Mutating a minibinder against a bacterial AMMECR1 domain-containing protein

The target is a bacterial AMMECR1 domain-containing protein.

Target sequence: MNHSVEERKILLQAARKSIESIFTGKEPAACDYEKYPSLKDNLGAFVTLTINKRLRGCIGYIFSDNTLYDTVCDAAVQAAIHDPRFPPLTKNEFEQIEIEISILSKPFPMESYDDIVVGKHGLILEEPGMRALLLPQVPVEYNMDRDQYLRALCEKAGAFRDCWKRKQLRINLFTAEVFSESKVEGENGSS

Starting binder sequence: EKKVELVFPPWPLDEDFDIEEMAERMKKFLESFTGEKFKIKSIKRKGKKGKIEFRSEDSGEKYKYNYDQEKVYKSSDFRIRNR

In silico complex, binder last:
């Protein structure tokens, strides 16, 4: 667990108030970075909105030069009104959403396929002409082992599914810290 | 040089979603985020799979969105660089 429960609550409240501002015009408060310096870090983040456990919007940033706090606020608004899979969120829908935040580590280069820990690592494929990303929850949700995860990455990039066996692909790894309004401690808890 | 990439991760689409409305919203978002004018090059749908292609009229940059309603993890992460 990278952030405290209090920091997680601050980010969840900021996301909610940012979406609320679409309807009220009242901007969320600025973050007190002296008290919460980690919220100033330049990390990628995703905001997921659900209604009755169904996706209503999900947008995020793999990388951000903005503070984590501002990135979450922006991603929240993007998920609410700019996710092209959905019309803009209505006020009635706003009263029904649950907010989940995923904070990404900075990506780091994979040295060997054995570095991959299924359920922990997301994958970013960065070969010329073969680009794809898979979030760390994907192999858990689809019951994949490492080889199946790599095959899925190749297929998503539009490549031959076993191209990872021909040569070692340029892949970056990242981790995600996930929490929601109903589960502030997240699924993997603290350890 | 900033590295900001906005990402739409894959998620299941309803079987009756309107692909043309989704493509138009994606085009408008590309235009808003990049500041460039785009056109929809093609919309192709075969069964539960499909592809939408976009091209910038200013830079010629191309974007593709592939979806798979059965194996959702194969759908594109639609990645857009910051303008």
């Amino acid at each position: 667990m990278n952030h405290s429960v209090e920091e997680r609550k601050i980010l969840l409240q900021a996301a909610r108030k940012s979406i609320e501002s679409i309807f009220t015009g009242k901007e969320p408060a600025a973050c007190d970075y002296e008290k919460y310096p980690s919220l100033k870090d330049n990390l990628g983040a995703f905001v997921t909105l659900t209604i009755n456990k169904r996706l209503r919007g999900c947008i995020g940033y793999i990388f951000s030069d903005n503070t984590l706090y501002d990135t979450v606020c922006d991603a929240a608004v993007q998920a609410a009104i700019h996710d092209p899979r959905f019309p803009p969120l209505t006020k009635n829908e706003f009263e029904q959403i649950e907010i989940e935040i995923s904070i990404l580590s900075k990506p780091f280069p994979m040295e060997s396929y054995d570095d991959i820990v299924v359920g922990k690592h997301g994958l970013i494929l960065e070969e010329p002409g073969m680009r794809a990303l898979l979030l760390p929850q994907v192999p858990v949700e689809y019951n994949m082992d490492r080889d199946q995860y790599l095959r899925a990455l190749c297929e998503k990039a539009g490549a031959f599914r076993d191209c990872w066996k021909r040569k070692q692909l340029r892949i970056n790894l990242f981790t995600a810290e996930v929490f929601s309004e109903s589960k502030v401690e997240g699924e993997n808890g603290s350890s | 040089e900033k590295k900001v990439e906005l990402v739409f991760p894959p998620w299941p689409l309803d079987e009756d979603f309107d692909i043309e409305e989704m493509a138009e919203r994606m085009k408008k978002f590309l235009e808003s985020f990049t500041g460039e004018k785009f056109k929809i090059k093609s919309i192709k749908r075969k069964g539960k799979k499909g592809k939408i292609e976009f091209r910038s009229e200013d830079s010629g940059e191309k974007y593709k969105y592939n979806y798979d309603q059965e194996k959702v993890y194969k759908s594109s992460d639609f990645r857009i660089r910051n303008r």

Every structure and every change in binding described here is computed, not measured.

1. The first variant combines p.Leu6Ile and p.Arg25Gln. In the starting design, our initial incumbent, Leu6 on the first strand rests against target Ile59 and Tyr61, while Arg25 on the first helix hydrogen-bonds to the backbone of target Pro84 and Phe86. Introducing the pair sharply lowers predicted affinity. No reliable binding pose emerges; shorter, neutral glutamine may miss those bonds, but neither mutation is tested alone.

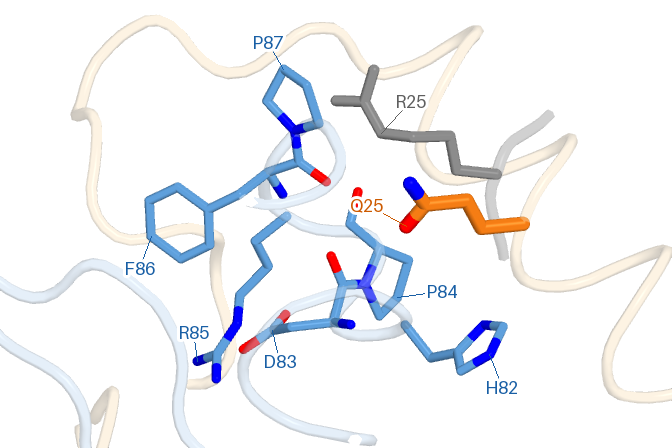
The p.Arg25Gln site, overlaid on the incumbent's pose, with the old side chain gray, the new one orange and target His82 to Pro87 blue. Each close-up shows one of several predicted models, with close polar atoms joined by dashes; the text follows the consensus of the predictions, so the two can differ.

2. Next come p.Trp11Lys and p.Tyr73Leu, both in loops. Trp11 touches target Leu55, and Tyr73 nestles among target Val138, Tyr142, Met144 and Ala152. This variant's predicted affinity sinks below the incumbent's. Lys11 still reaches Leu55, but Leu73 loses Met144 and Ala152, and binder Lys74 loses its salt bridge to target Glu155. Leucine may underfill this hydrophobic patch.

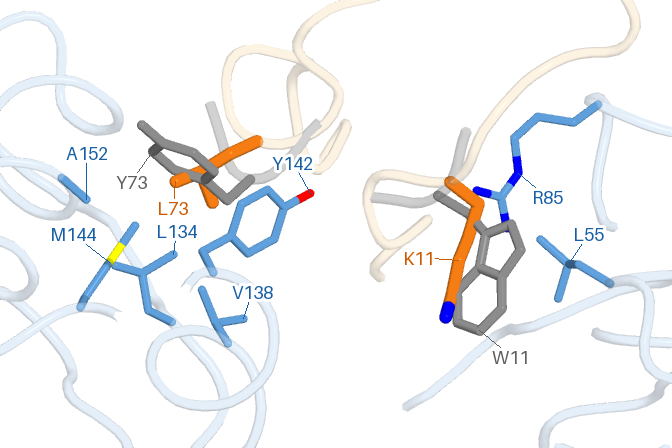
The p.Tyr73Leu and p.Trp11Lys sites, with target Leu55, Val138, Tyr142, Met144 and Ala152.

3. Mutations p.Glu5Arg and p.Leu6His alter the first strand, where Glu5 grazes target Gly60 to Phe63 and Arg131, and Leu6 meets target Ile59 and Tyr61. The variant is expected to bind far more weakly than the incumbent. Its placement is uncertain. Repulsion from Arg131 or a polar histidine against a hydrophobic surface could be responsible.

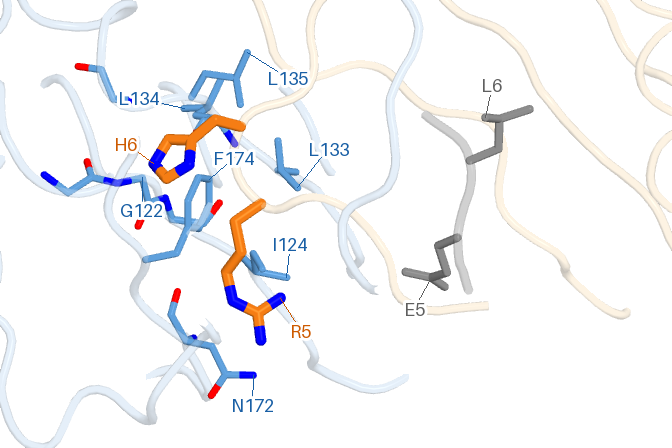
Mutations p.Glu5Arg and p.Leu6His, overlaid on the incumbent's pose, with target His121 to Ile124 and Leu133 to Pro136.

4. With p.Tyr73Lys and p.Asp77Pro, the binder exchanges its ring on the target's Val138 patch and its salt bridge partner for target Lys156. Introducing both greatly reduces modelled affinity. No dependable pose results. Plausibly, lysine's charge suits the patch poorly, while proline removes the bridge and constrains the loop.

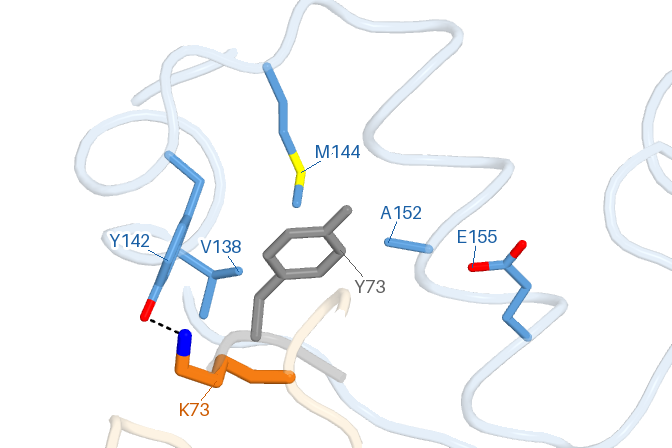
The p.Tyr73Lys site, with target Val138, Tyr142, Met144, Ala152 and Glu155.

5. This variant carries p.Phe8Asn and p.Phe29Trp. Phe8, on the first strand, contacts target Ile59 and Pro84; Phe29, on the first helix, contacts target His82. Computed affinity falls far below the incumbent's. The new contacts are unresolved, but asparagine gives up hydrophobic surface and tryptophan may be too bulky.

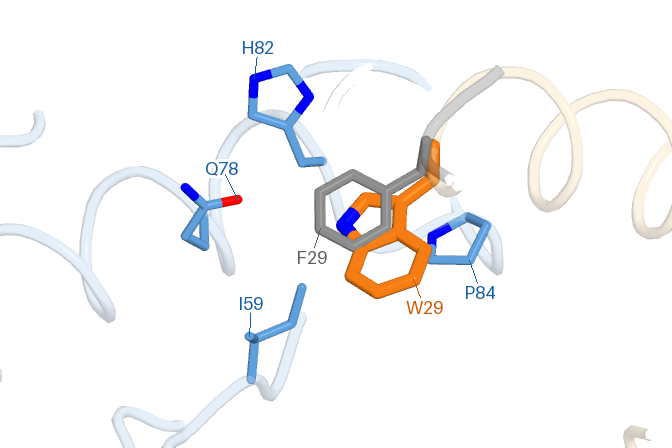
Mutation p.Phe29Trp, overlaid on the incumbent's pose, with target Ile59, Gln78, His82 and Pro84.

6. Here p.Leu6Phe and p.Phe29Glu replace the leucine against target Ile59 and Tyr61 and the ring against target His82. Much weaker binding than the incumbent's is predicted. Without a trustworthy pose, crowding at position 6 and a partly buried charge at 29 both remain possible causes.

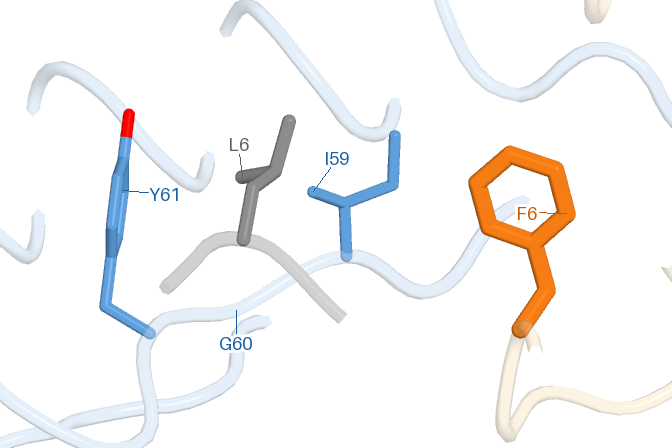
Mutation p.Leu6Phe, overlaid on the incumbent's pose, with target Ile59, Gly60 and Tyr61.

7. Mutations p.Trp11Phe and p.Arg25Leu change the ring touching target Leu55 and the arginine bonded to target Pro84 and Phe86. Introducing them steeply lowers predicted affinity. The binder cannot be placed reliably. Leucine's side chain donates no hydrogen bonds, a likely cost, although position 11 may contribute.

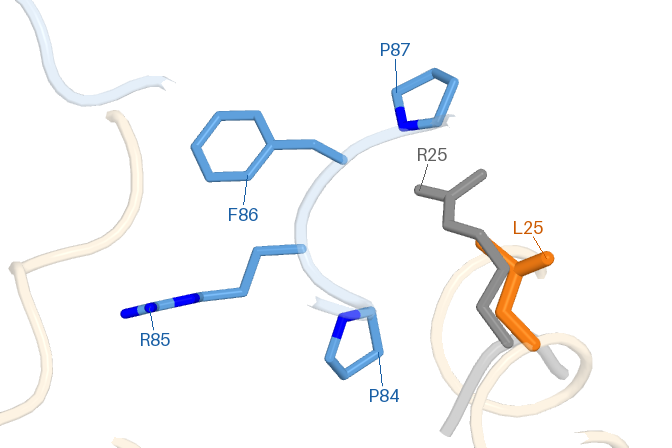
Mutation p.Arg25Leu, overlaid on the incumbent's pose, with target Pro84 to Pro87.

8. On its own, p.Phe29Tyr adds a hydroxyl to the ring beside target His82. The variant's modelled affinity sinks far below the incumbent's. No firm pose shows why, but this site may tolerate little extra length or polarity.

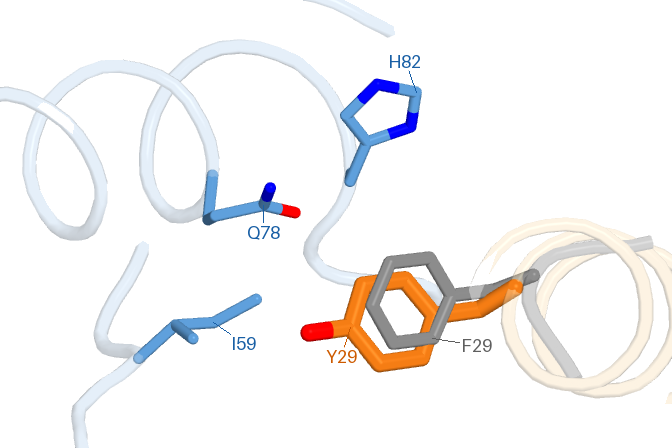
Mutation p.Phe29Tyr, overlaid on the incumbent's pose, with target Ile59, Gln78 and His82.

9. Now p.Val4Arg accompanies p.Tyr73Lys. Loop residue Val4 leans on target Tyr61, and Tyr73 covers the target's Val138 patch. The variant is expected to show weaker binding than the incumbent. Its contacts are uncertain; losing the aromatic ring is a plausible cause, but the arginine's share is unknown.

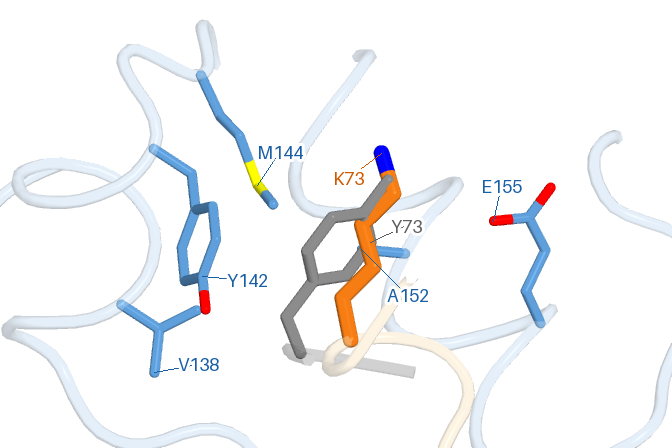
The p.Tyr73Lys site, with target Val138, Tyr142, Met144, Ala152 and Glu155.

10. The pair p.Tyr73Gly and p.Arg79Phe removes that same ring and replaces a fifth-strand arginine lying near the like-charged target Arg131. Introducing both lowers computed affinity. Gly73 only brushes target Ala152 and Lys156. Phe79 settles against target Ile62 and Arg131 to Leu133, and binder Asp77 gains a hydrogen bond to Leu133's backbone, but these additions apparently cannot make up for the tyrosine.

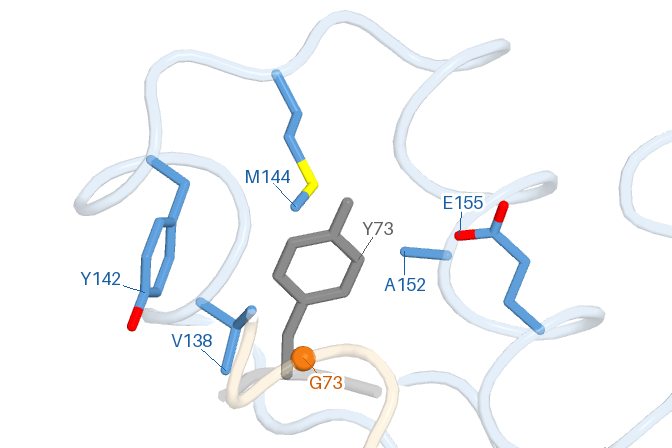
The p.Tyr73Gly site, with target Val138, Tyr142, Met144, Ala152 and Glu155.

11. Mutation p.Lys2Leu changes a loop residue with no lasting target contact. The variant's predicted affinity drops below the incumbent's. Leu2 finds no steady partner either, so the contacts do not explain this result.

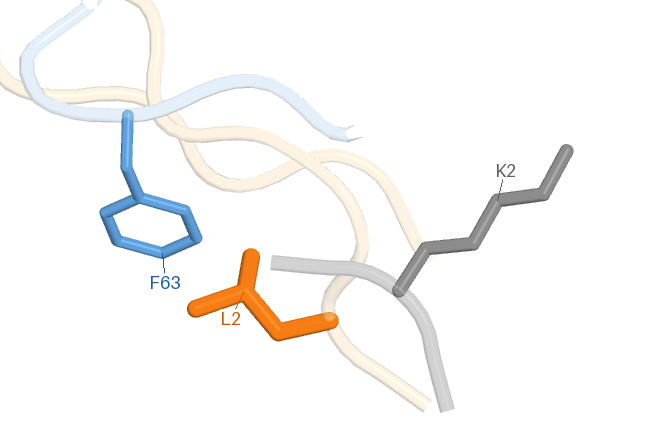
Mutation p.Lys2Leu, with the incumbent overlaid on the new pose and target Phe63 drawn.

12. Mutations p.Trp11Gly and p.Asp14Pro share a loop, where Trp11 touches target Leu55 and Asp14 has no stable target partner. The variant is expected to bind more strongly than the incumbent and replaces it, carrying both mutations forward. Gly11 hardly meets the target, but binder Pro12 now rests on Leu55, and Pro14 on target Phe86. Glycine's freedom and proline's rigidity may together improve the loop's fit.

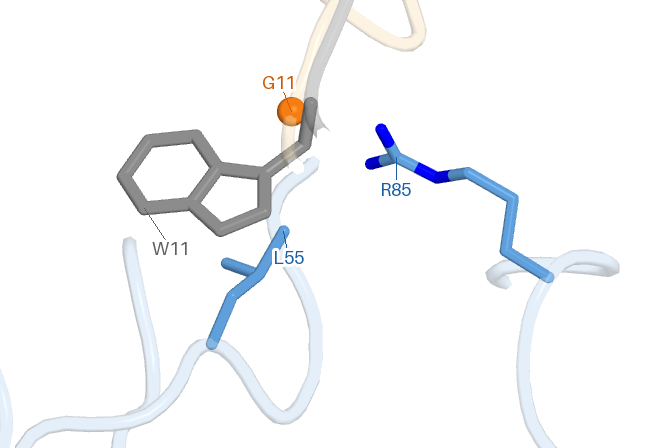
The p.Trp11Gly site, with target Leu55 and Arg85.

13. Mutation p.Tyr73Arg replaces a residue that now contacts target Leu134, Val138, Tyr142, Met144 and Ala152, and whose backbone hydrogen-bonds to target Lys156. Introducing it greatly lowers predicted affinity. Arg73 retains only Tyr142, and binder Pro12 leaves target Leu55. Binder Glu5 and Asp77 gain packing against target Ile62 and Lys156, respectively, without compensating. This single mutation suggests that the patch prefers a broad, uncharged ring.

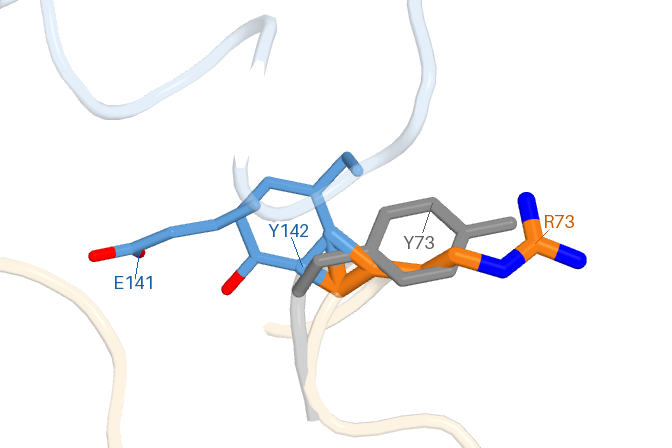
Mutation p.Tyr73Arg, with the incumbent overlaid on the new pose and target Glu141 and Tyr142 drawn.

14. Mutation p.Phe8Ile exchanges the strand's ring, now against target Ile59, Asp83 and Pro84, for a branched side chain. The variant's modelled affinity rises above the incumbent's, and it takes over. Ile8 keeps Ile59 and Pro84 and trades Asp83 for target Arg85. Isoleucine is compact, hydrophobic and well suited to strands, which may explain the gain.

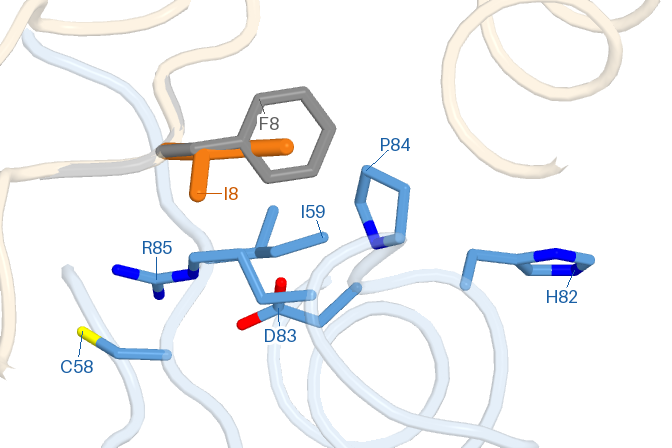
The p.Phe8Ile site, with target Cys58, Ile59 and His82 to Arg85.

15. This variant pairs p.Val4Gln with p.Phe29Leu. Val4 touches target Tyr61, while Phe29 touches target His82 and Pro84. Stronger binding than the incumbent's is predicted, and both mutations are kept. Gln4 holds Tyr61 and adds a hydrogen bond to target Ser64, and binder Lys2 reaches target Asp65. Leu29 merely skims target Gln78, His82 and Pro84. The new bond, reduced crowding at 29, or both could help.

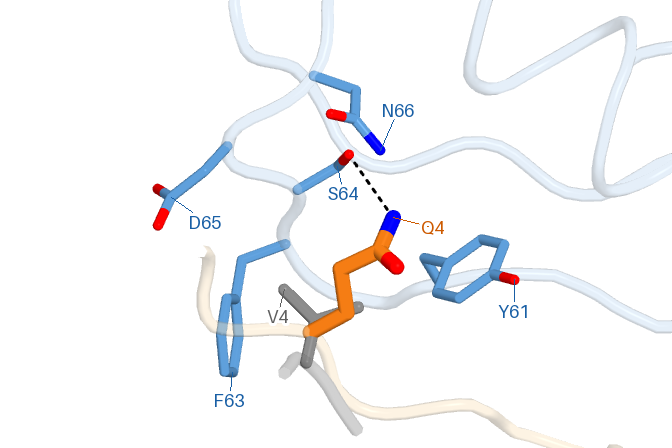
The p.Val4Gln site, with target Tyr61 and Phe63 to Asn66.

16. Mutations p.Lys3Glu and p.Gln69Glu make the loops more acidic. Lys3 hydrogen-bonds through its backbone to target Asp65; Gln69 has no persistent target contact. Introducing them keeps predicted affinity about the same, so the incumbent stays. Glu3 preserves the bond, presumably because it needs no particular side chain, and Glu69 remains unengaged.

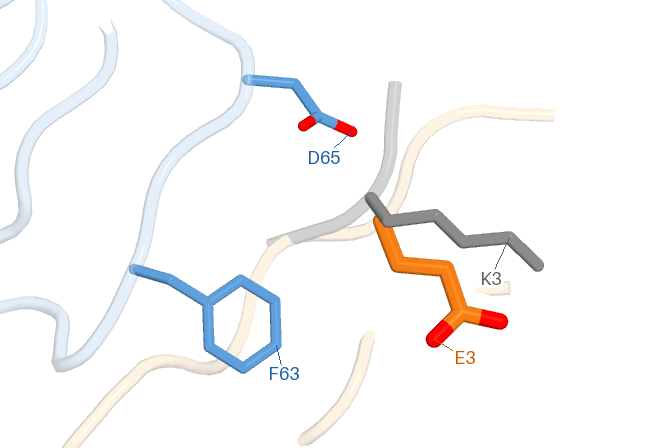
The p.Lys3Glu site, with target Phe63 and Asp65.

17. Next are p.Pro14Asp and p.Asp77Leu. Pro14 touches target Phe86, while Asp77 contacts target Leu133, hydrogen-bonds to its backbone and forms a salt bridge with target Lys156. The variant's computed affinity stays roughly level with that of the incumbent, which is retained. Asp14 loses Phe86, and Leu77 keeps only the packing on Leu133. The lost contacts may be worth little, or the mutations may offset each other.

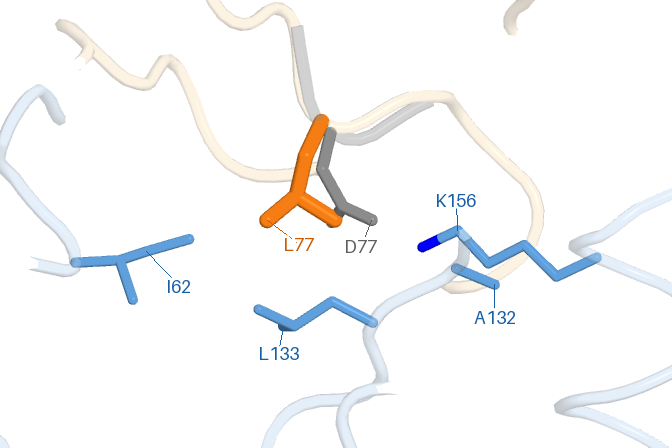
The p.Asp77Leu site, with target Ile62, Ala132, Leu133 and Lys156.

18. Mutation p.Arg25Lys replaces the arginine that lies against target Pro84 and Phe86 and bonds to their backbones. The variant is expected to bind on par with the incumbent and is not adopted. Lys25 keeps the Pro84 packing and the Phe86 bond. Binder Glu5 gains backbone hydrogen bonds with target Ile62 and Phe63, and binder Met22 reaches Pro84. A long, positive hydrogen-bond donor seems sufficient.

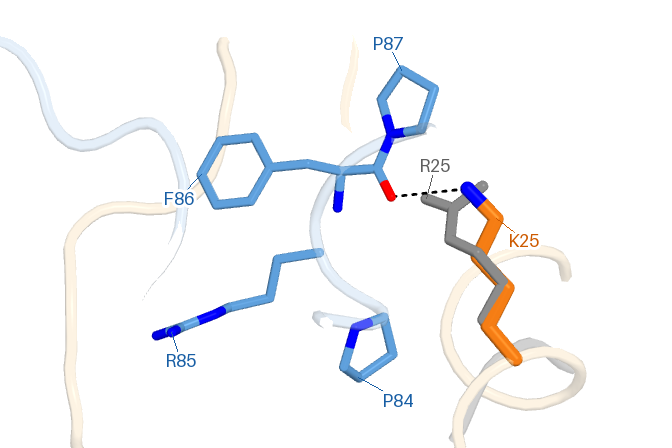
The p.Arg25Lys site, with target Pro84 to Pro87.

The best design is variant 15, which carries p.Val4Gln, p.Phe8Ile, p.Trp11Gly, p.Asp14Pro and p.Phe29Leu. Its interface is confidently modelled, and its predicted binding is far stronger than the starting design's.

Final binder sequence: EKKQELVIPPGPLPEDFDIEEMAERMKKLLESFTGEKFKIKSIKRKGKKGKIEFRSEDSGEKYKYNYDQEKVYKSSDFRIRNR

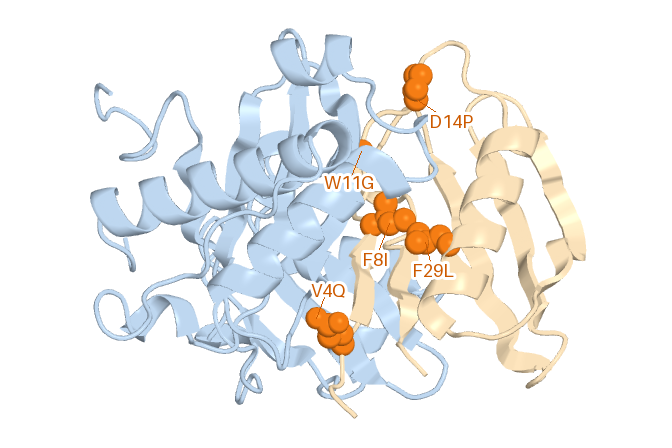
The final complex, with the target pale blue, the binder pale orange and side chains that differ from the start as orange spheres.

The predictions favor a binder whose first strand pairs with the target's backbone, Val7 to target Gly60, while Leu6, Val7, Ile8 and Pro9 cover the hydrophobic surface around target Phe46, Ile59 and Tyr61. Isoleucine is preferred to phenylalanine at position 8. Binder position 25 appears to need arginine or lysine to bond with the backbone of the target's Pro84 to Phe86 loop, and position 73 does best with tyrosine on the target's Val138 patch. Glutamine at 4 with leucine at 29, and glycine at 11 with proline at 14, are supported only as pairs.

The predictions disfavor small or positively charged replacements for binder Tyr73, tyrosine at 29 and, for unclear reasons, leucine at 2. Paired mutations also caution against replacing binder Leu6, or placing a polar residue at 8, a neutral one at 25, or a larger or charged one at 29. Binder positions 3 and 69 appear more tolerant.